# Antibody swaps against a DUF2383 domain-containing protein

The target was a DUF2383 domain-containing protein from Roseobacteraceae: MTDPQPVSASDDQLSTLQDLLSRSAETHAWFEEMAEKAEPDFRHVALKFRGLHVEQCDRITAIMTALGGEPDRSGGVRAAVNRTSVSLRSLFEEIDDDMMSAVEDAEAQLLAEFDAALSSLAPSRYRDELEQMKGELVTLLSEEPGDA

The starting antibody Fv, numbered sequentially along each chain: VH: DVQLQESGPSLVKPSQTLSLTCSVTGDSISDGVGSWIRKFPGNRLEYMGYVASSGYTYYNPSLKSRISITRDTSKNQYYLDLNSVTTEDTATYYCANSYSIYWGQGTLVTVSA VL: DIVLTQSPATLSVTPGNSVSLSCRASQSVELALHWYQQKSHESPRLLIKFTKSLNSGIPSRFSGSGSGTDFTLSINSVETEDFGMYFCQQLNHPPFTFGGGTKLEIK

A model of the two together, with the target as the first chain:
Amino acid sequence: MTDPQPVSASDDQLSTLQDLLSRSAETHAWFEEMAEKAEPDFRHVALKFRGLHVEQCDRITAIMTALGGEPDRSGGVRAAVNRTSVSLRSLFEEIDDDMMSAVEDAEAQLLAEFDAALSSLAPSRYRDELEQMKGELVTLLSEEPGDA
Amino acid sequence: DVQLQESGPSLVKPSQTLSLTCSVTGDSISDGVGSWIRKFPGNRLEYMGYVASSGYTYYNPSLKSRISITRDTSKNQYYLDLNSVTTEDTATYYCANSYSIYWGQGTLVTVSA
Amino acid sequence: DIVLTQSPATLSVTPGNSVSLSCRASQSVELALHWYQQKSHESPRLLIKFTKSLNSGIPSRFSGSGSGTDFTLSINSVETEDFGMYFCQQLNHPPFTFGGGTKLEIK
């Protein structure tokens, strides 16, 4: 009979997961704003990324809870203040290819938080789930059209 | 636009510590990742490590006992310290952001007696 | 470490012709692979993100394909400004290693 995986993490490991969750929540909020304000042709792209980030925020929240953490998803305030807001204002006045570049820059920041969390965690089904989430994001970034 | 600029000594003696600064303009590093890459003579590139926004650091195992990567968000700078250098550490050193989208111009560091 | 092997080491081409550059990984890197151009005394210039996504400002004659362990950078109708070194980098597992490069030179 196989024992269940250990379900606790250190404070440092939980801190890296919280940073990942905060970045995911900010990125979700950014795509919510993009979906409201983008040209109709790009709204579909914004909704795809928004949908992925909603699901990943839920999954990261569940992982943190299972590992003994207290997840906090209120990072959307930071996104409303920071460079993502400045980038969106610039993009709403320009042609579509700048929007995908801004999407890719924002997602690169989130991918880096996935890497930090993956490097911090011990092998477990939870680490495997985070690795799967990174792969889902990379796949979406690879499949969406880039600049011509 | 985000710009990165490396600075530091161009000549370091063996056994000393190589210390470099990466100054970032056009965006805050508070939420970012800073990484260091070096290019040896002969066009070989080596990923050295990174510091994440949480303060988490990753170091290439080939450098683990000698390398330190830090940041100062008030100065908007990343730092590289490489201890106990040898002539084999002669390379052009680059800083870069998350997933290497933006690179600094690079700075050549020669390790020579 | 994941080893990236680029081939050929040197590729001679007449401007106007098309070329393909190969990058092979020692284990799967899924789609997490970037392509760079580097000219003498310059920093690397990001061309292709995540296997296929063209970076902003890069001409459409550049394209990327592949997945897993086998990746290709294609340059349609090479121009004189395209000569230089080309590197691949995997970003799937740290250290985020680079290939040894392909030198593209005028025939």

Every structure and outcome here came from computer prediction, and none from experiment.

## VH S53D and VH Y56F

The predicted effect of VH S53D and VH Y56F on binding was neutral. VH S53 had hydrogen-bonded to target E113. Aspartate formed a salt bridge with target R23 instead, but sat beside the like charge of E113, and VH D31 lost its own bridge to R23. Phenylalanine kept the tyrosine's packing against target A116, S119 and S120, while losing T16 and a hydrogen bond to the S119 backbone. Gains and losses may have cancelled, and the starting design remained the parent.

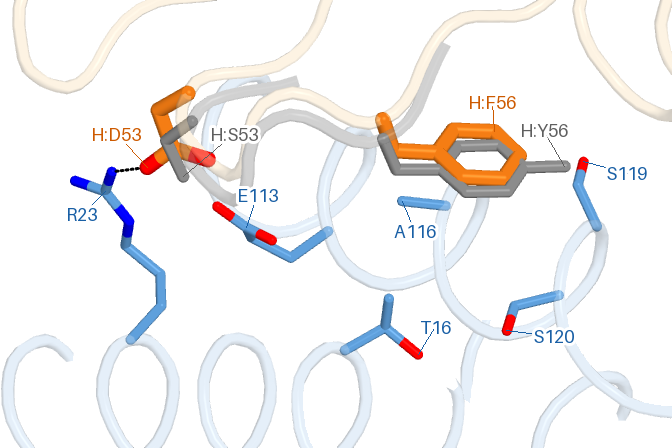
VH Y56F and VH S53D near target R23, E113 and S119, with old side chains gray, new ones orange and target residues blue. In every panel, a dashed line is a polar contact in that particular model; the text goes by what most predictions agree on, which may be fewer bonds.

## VH Y102N, VL L31T and VL F50N

With VH Y102N, VL L31T and VL F50N, the binder was expected to bind far less tightly. No reliable pose emerged, leaving only the old contacts to reason from. VH Y102 had hydrogen-bonded to target D105, VL L31 had rested on T139 and S142, and VL F50 had covered L111, V138, L141 and S142. Small polar side chains probably served that largely hydrophobic patch poorly. The swaps were dropped.

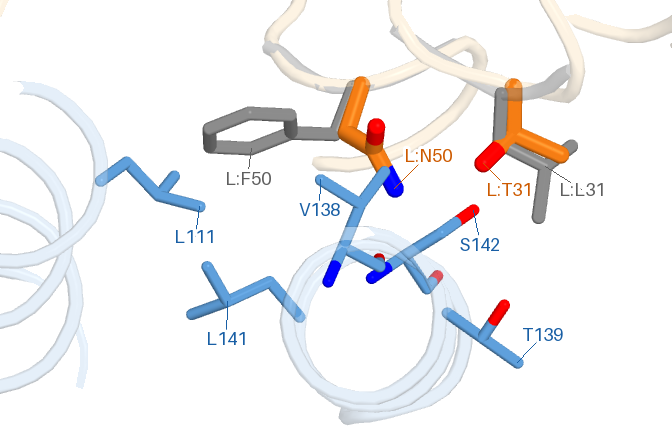
VL F50N and VL L31T laid onto the parent's pose, near target L111, V138 and L141.

## VL F50Y, VL T51D and VL F96L

Edited by VL F50Y, VL T51D and VL F96L, the binder was predicted to bind much less strongly, and its placement became uncertain. Tyrosine added a hydroxyl at the hydrophobic patch, aspartate put a charge where VL T51 had grazed target S142, and leucine replaced a ring lying against target D115. Any of these could have been responsible, and none was kept.

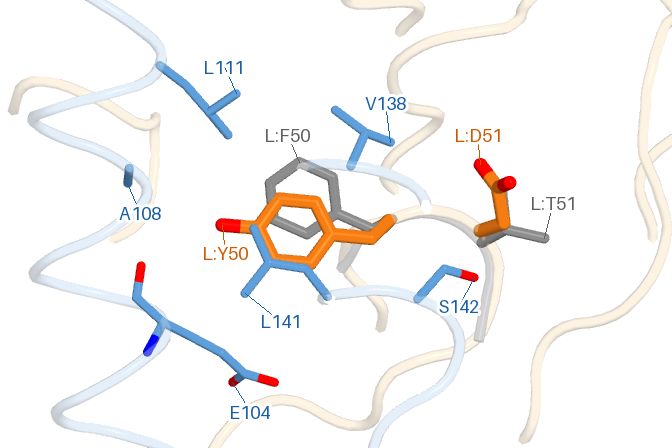
VL F50Y and VL T51D laid onto the parent's pose, near target L111, L141 and S142.

## VL A32W and VL F50S

VL A32W and VL F50S left a far weaker binder in the prediction, with no dependable pose. VL A32 had only brushed target V138. Tryptophan may have crowded that spot, while serine removed the neighboring hydrophobic cover. The parent stayed.

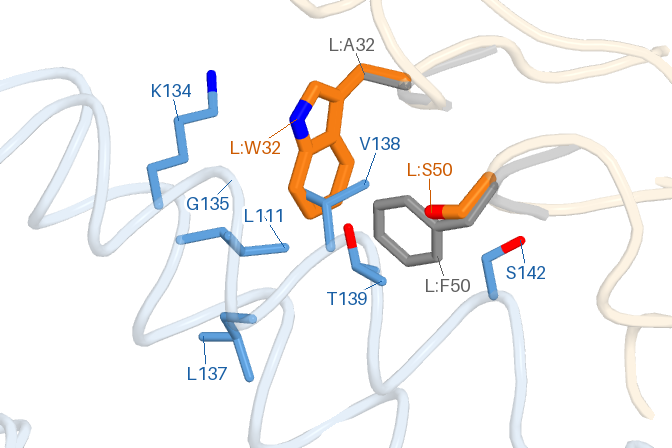
VL F50S and VL A32W laid onto the parent's pose, near target L111 and V138.

## VH S98D and VL L31I

The computed effect of VH S98D and VL L31I on binding was severely detrimental. The candidate could not be placed reliably and was discarded. VH S98 had hydrogen-bonded to target Q109, on a helix bearing several acidic residues, so aspartate may have been repelled. Isoleucine also changed the shape presented to target T139 and S142.

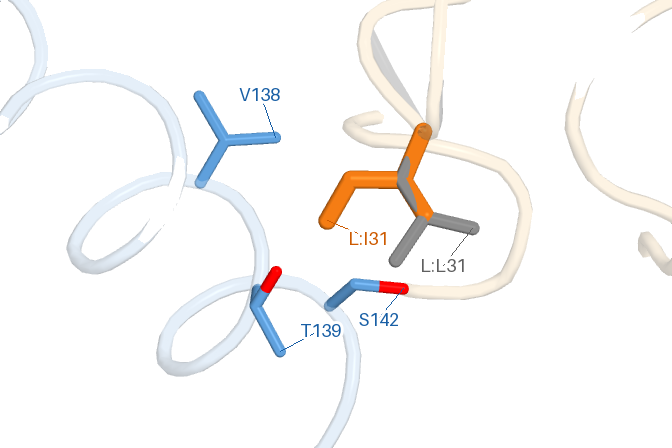
VL L31I laid onto the parent's pose, near target V138, T139 and S142.

## VH V33D, VL L31V and VL F96H

With VH V33D, VL L31V and VL F96H, the binder was expected to bind about as tightly. VH D33 still lay against target A112, though near the like charge of E113. VL V31 traded target T139 for V138 and kept S142, suggesting that a smaller hydrophobe could serve. VL H96 only grazed target D115, and VH D31 lost its salt bridge to R23. The parent was unchanged.

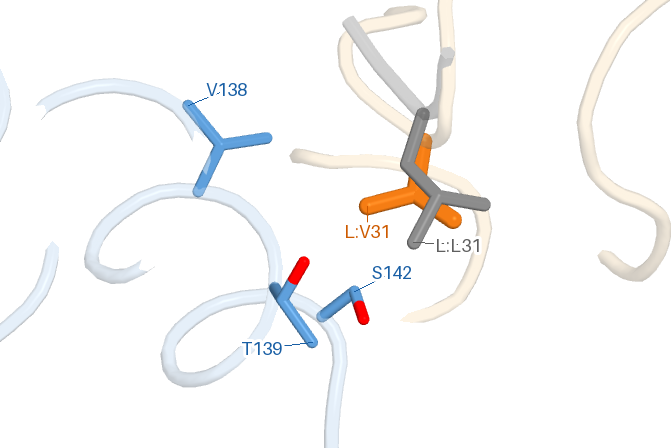
VL L31V beside target V138, T139 and S142.

## VH D27E and VH Y56K

Given VH D27E and VH Y56K, the binder was predicted to bind far less strongly, and it found no convincing pose. VH D27 had made no consistent contact, so suspicion fell more on the lysine, which brought a charge to the uncharged patch of target T16, A116, S119 and S120. Neither swap was retained.

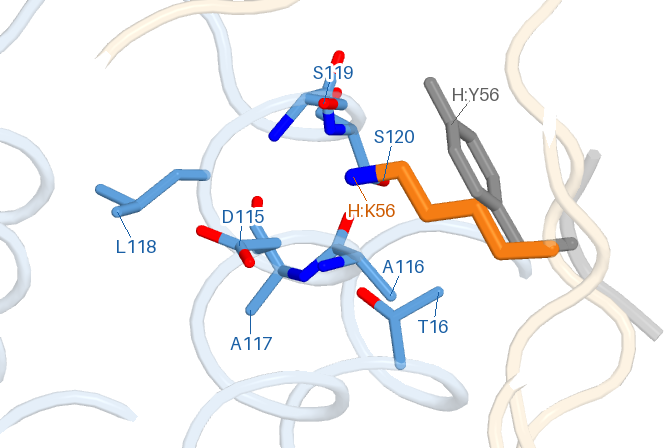
VH Y56K laid onto the parent's pose, near target T16, A116, S119 and S120.

## VH I101H and VL K52T

VH I101H and VL K52T left a much weaker predicted binder, without a trustworthy pose. VH I101 had rested on target A108, and VL K52 on target S142. Histidine may have fitted poorly, or losing a positive charge may have mattered on this acidic target. The parent stayed.

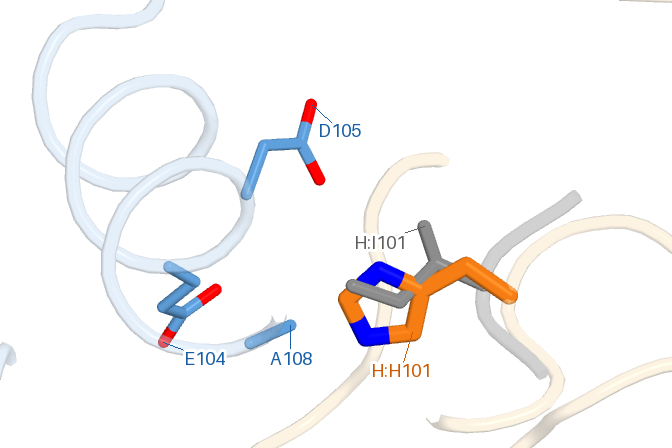
VH I101H near target E104, D105 and A108.

## VH G32S and VL S53R

The predicted effect of VH G32S and VL S53R on binding was favorable. VL S53, in CDR-L2, had offered one hydrogen bond to target E104. Arginine made that a salt bridge, hydrogen-bonded to the backbone of target L141 and E143, and reached E144 and P145. A long, positive side chain suited this acidic helix end. VH S32 only skimmed target Q109, so arginine was the likelier contributor, although it was not tested alone. This candidate became the parent.

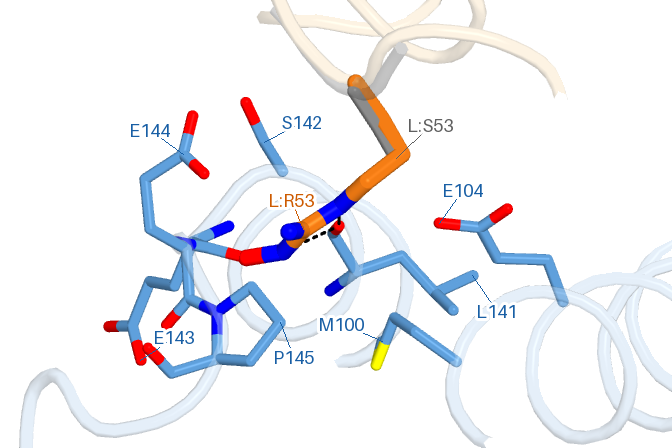
VL S53R among target E104, L141, E143 and E144.

## VH S54Y, VH I101K and VL N92F

With VH S54Y, VH I101K and VL N92F, the binder was expected to bind more tightly. VL F92, in CDR-L3, kept the asparagine's backbone hydrogen bond to target K134 and spread its ring over E131, K134, G135 and V138. Glycine's missing side chain plausibly left room for it. VH Y54 gave up a hydrogen bond to target D19 and leaned on R23. VH K101 merely brushed target S101, near the acidic E104 and D105. The pose also shifted, further blurring the credit. All three swaps were carried forward.

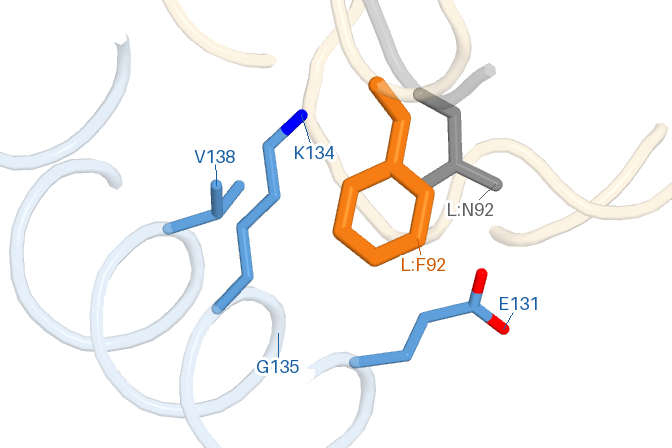
VL N92F against target E131, K134, G135 and V138.

## VH Y56F, VL L31G and VL S56N

Edited by VH Y56F, VL L31G and VL S56N, the binder was predicted to bind less strongly. VH Y56 had no stable contact in this parent, whereas phenylalanine met target A116 and S119. VL N56 added a hydrogen bond to target D98. Glycine, however, gave up the leucine's packing on target T139 and S142, which perhaps outweighed those gains. The candidate was set aside.

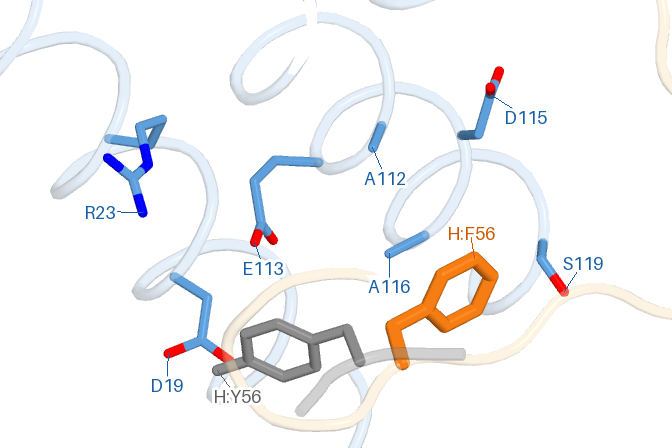
VH Y56F near target A116 and S119.

## VH Y50V, VL R53Y and VL S56Y

VH Y50V, VL R53Y and VL S56Y left a far weaker binder by prediction, with no reliable pose. Valine shortened a side chain that had rested on target A112, and tyrosine could not reproduce the salt bridge from VL R53 to target E104. VL S56 had made no lasting contact. The first two swaps were therefore the likelier causes, and the parent stayed.

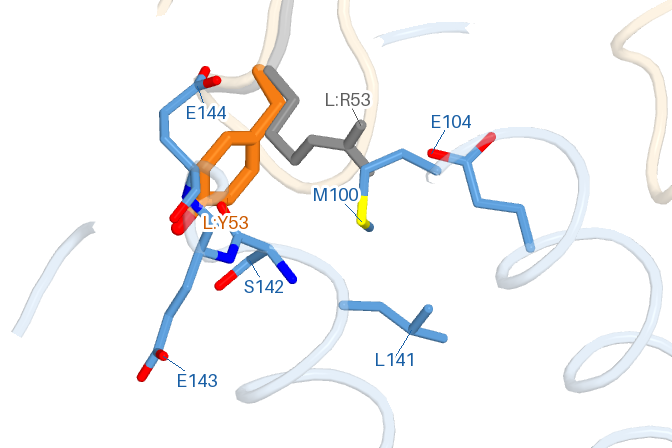
VL R53Y laid onto the parent's pose, near target E104, L141 and E143.

## VH D31N, VL L31G and VL S56G

The modelled effect of VH D31N, VL L31G and VL S56G on binding was detrimental. VH N31 preserved a backbone hydrogen bond to target Q109, and VL position 56 stayed out of steady contact. VL G31 again lost target T139 and S142. Two setbacks sharing that swap suggested that the side chain mattered. Nothing was kept.

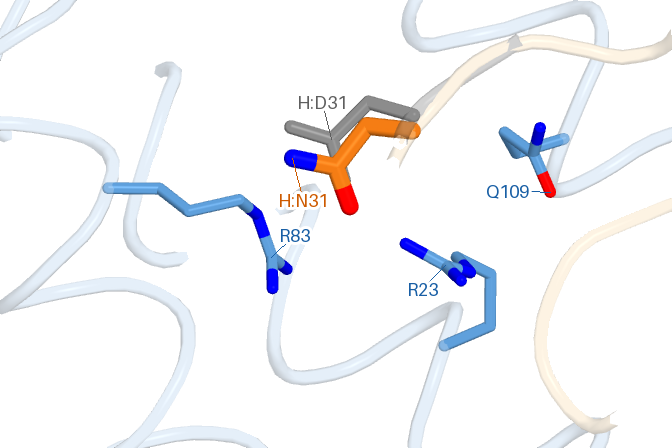
VH D31N near target R23, R83 and Q109.

## VH V33D, VH Y54S and VL F96H

With VH V33D, VH Y54S and VL F96H, the binder was expected to bind more tightly. The restored VH S54 left target R23, met D19 and hydrogen-bonded to E113, as did VH S53. VH position 33 moved from target A108 and Q109 to A112. VL H96 hydrogen-bonded to target D115, which phenylalanine had only skimmed and could not bond with. VH V33D and VL F96H had earlier appeared together in a neutral candidate, so their value may have depended on the surrounding residues. This became the parent.

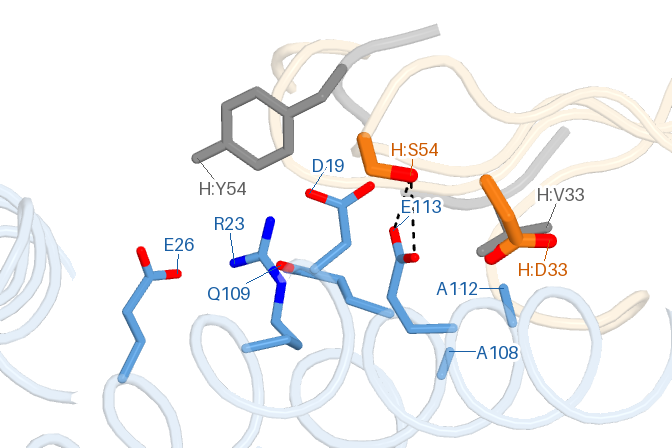
VH Y54S and VH V33D near target D19, A112 and E113.

## VH S32G, VH S98P and VL P94S

Given VH S32G, VH S98P and VL P94S, the binder was predicted to bind about as strongly. Proline removed the hydrogen bond from VH S98 to target D105, VL S94 loosened the contact with D115, and VH G32 lost a faint touch on Q109. VH S54 exchanged its bonds to target E113 for one to D19, and VH D31 gained a backbone bond to R23, perhaps compensating. The parent stayed.

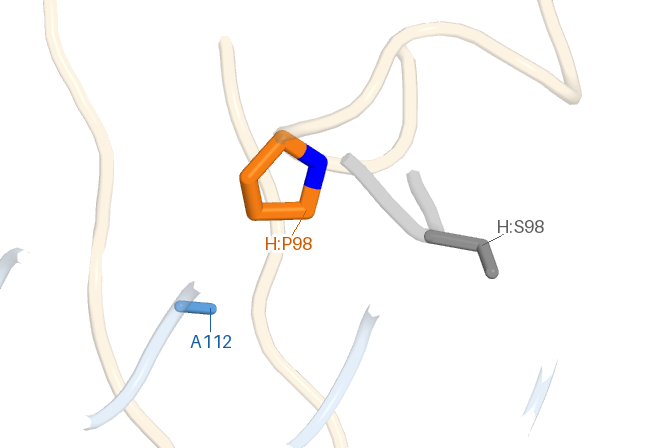
VH S98P near target A112, with the old binder laid onto the new pose.

## VH Y56S and VL F50L

VH Y56S and VL F50L left an about equally good binder in the prediction. VH S56 only brushed target T16 and A116, so the ring seemed dispensable here. VL L50 lost target L111 but still covered L141 and S142. Unlike the asparagine, tyrosine and serine tried on an earlier parent, leucine was wholly nonpolar, which may explain why it was tolerated. The parent was retained.

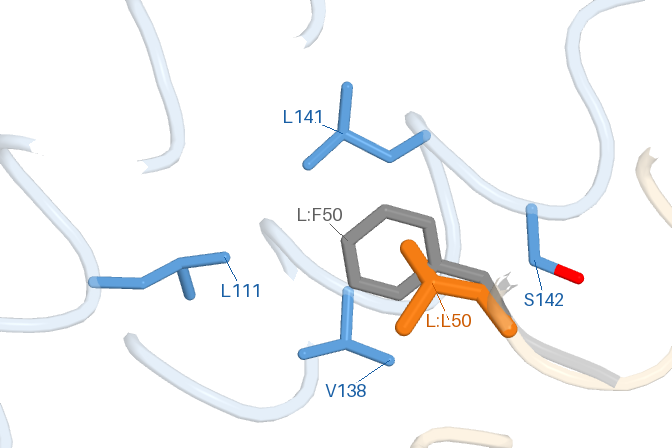
VL F50L beside target L111, V138, L141 and S142.

## VH D31P, VH S32L and VH Y58F

The predicted effect of VH D31P, VH S32L and VH Y58F on binding was neutral. VH P31 kept the backbone hydrogen bond to target Q109 and added packing there. VH L32 found no steady partner, and VH F58 eased away from target S119. Contacts with target A112 were also lost, with little apparent cost. These swaps were not adopted.

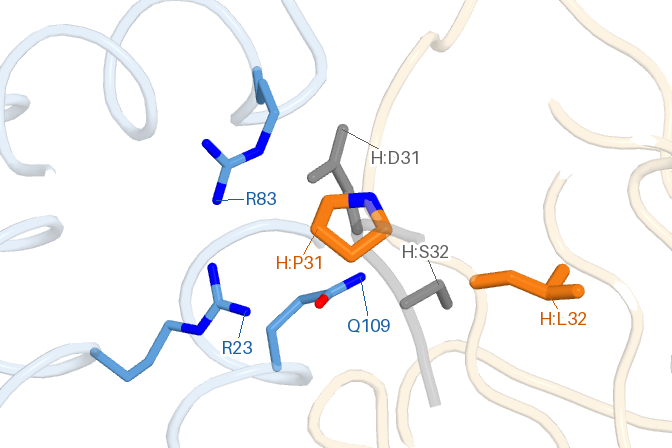
VH D31P and VH S32L near target R23, R83 and Q109.

## What this target wants

The best design carried VH G32S, V33D and I101K with VL S53R, N92F and F96H. It had a confidently modelled interface and was predicted to bind far better than the start.

Its sequence was: VH: DVQLQESGPSLVKPSQTLSLTCSVTGDSISDSDGSWIRKFPGNRLEYMGYVASSGYTYYNPSLKSRISITRDTSKNQYYLDLNSVTTEDTATYYCANSYSKYWGQGTLVTVSA VL: DIVLTQSPATLSVTPGNSVSLSCRASQSVELALHWYQQKSHESPRLLIKFTKRLNSGIPSRFSGSGSGTDFTLSINSVETEDFGMYFCQQLFHPPHTFGGGTKLEIK

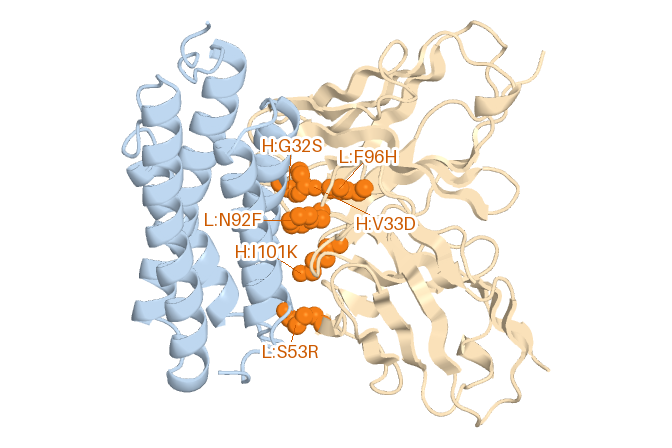
The final complex, with the target pale blue, the binder pale orange and side chains that differ from the start as orange spheres.

Because swaps always came in groups, the preferences at single positions remained inferences. The predictions favored positive side chains facing the target's acidic residues: VL K49, VL R53 and VH K101 all formed salt bridges with E104, with the arginine also reaching E144 and VH K101 reaching D105.

They favored nonpolar cover near the target's last helix, with phenylalanine or leucine at VL 50 over L141 and S142, leucine or perhaps valine at VL 31, and phenylalanine at VL 92 over K134 and G135. Hydrogen-bonding side chains suited the middle of the site. VH S53 and S54 met target E113, VL H96 and VH Y99 met D115, and VH Y102 met D105, while VH Y50 lay against A112 and D115.

The predictions argued against candidates with polar groups at VL 50, glycine at VL 31, a bulky ring at VL 32, aspartate at VH 98 or lysine at VH 56, and against giving up the positive charge at VL 53.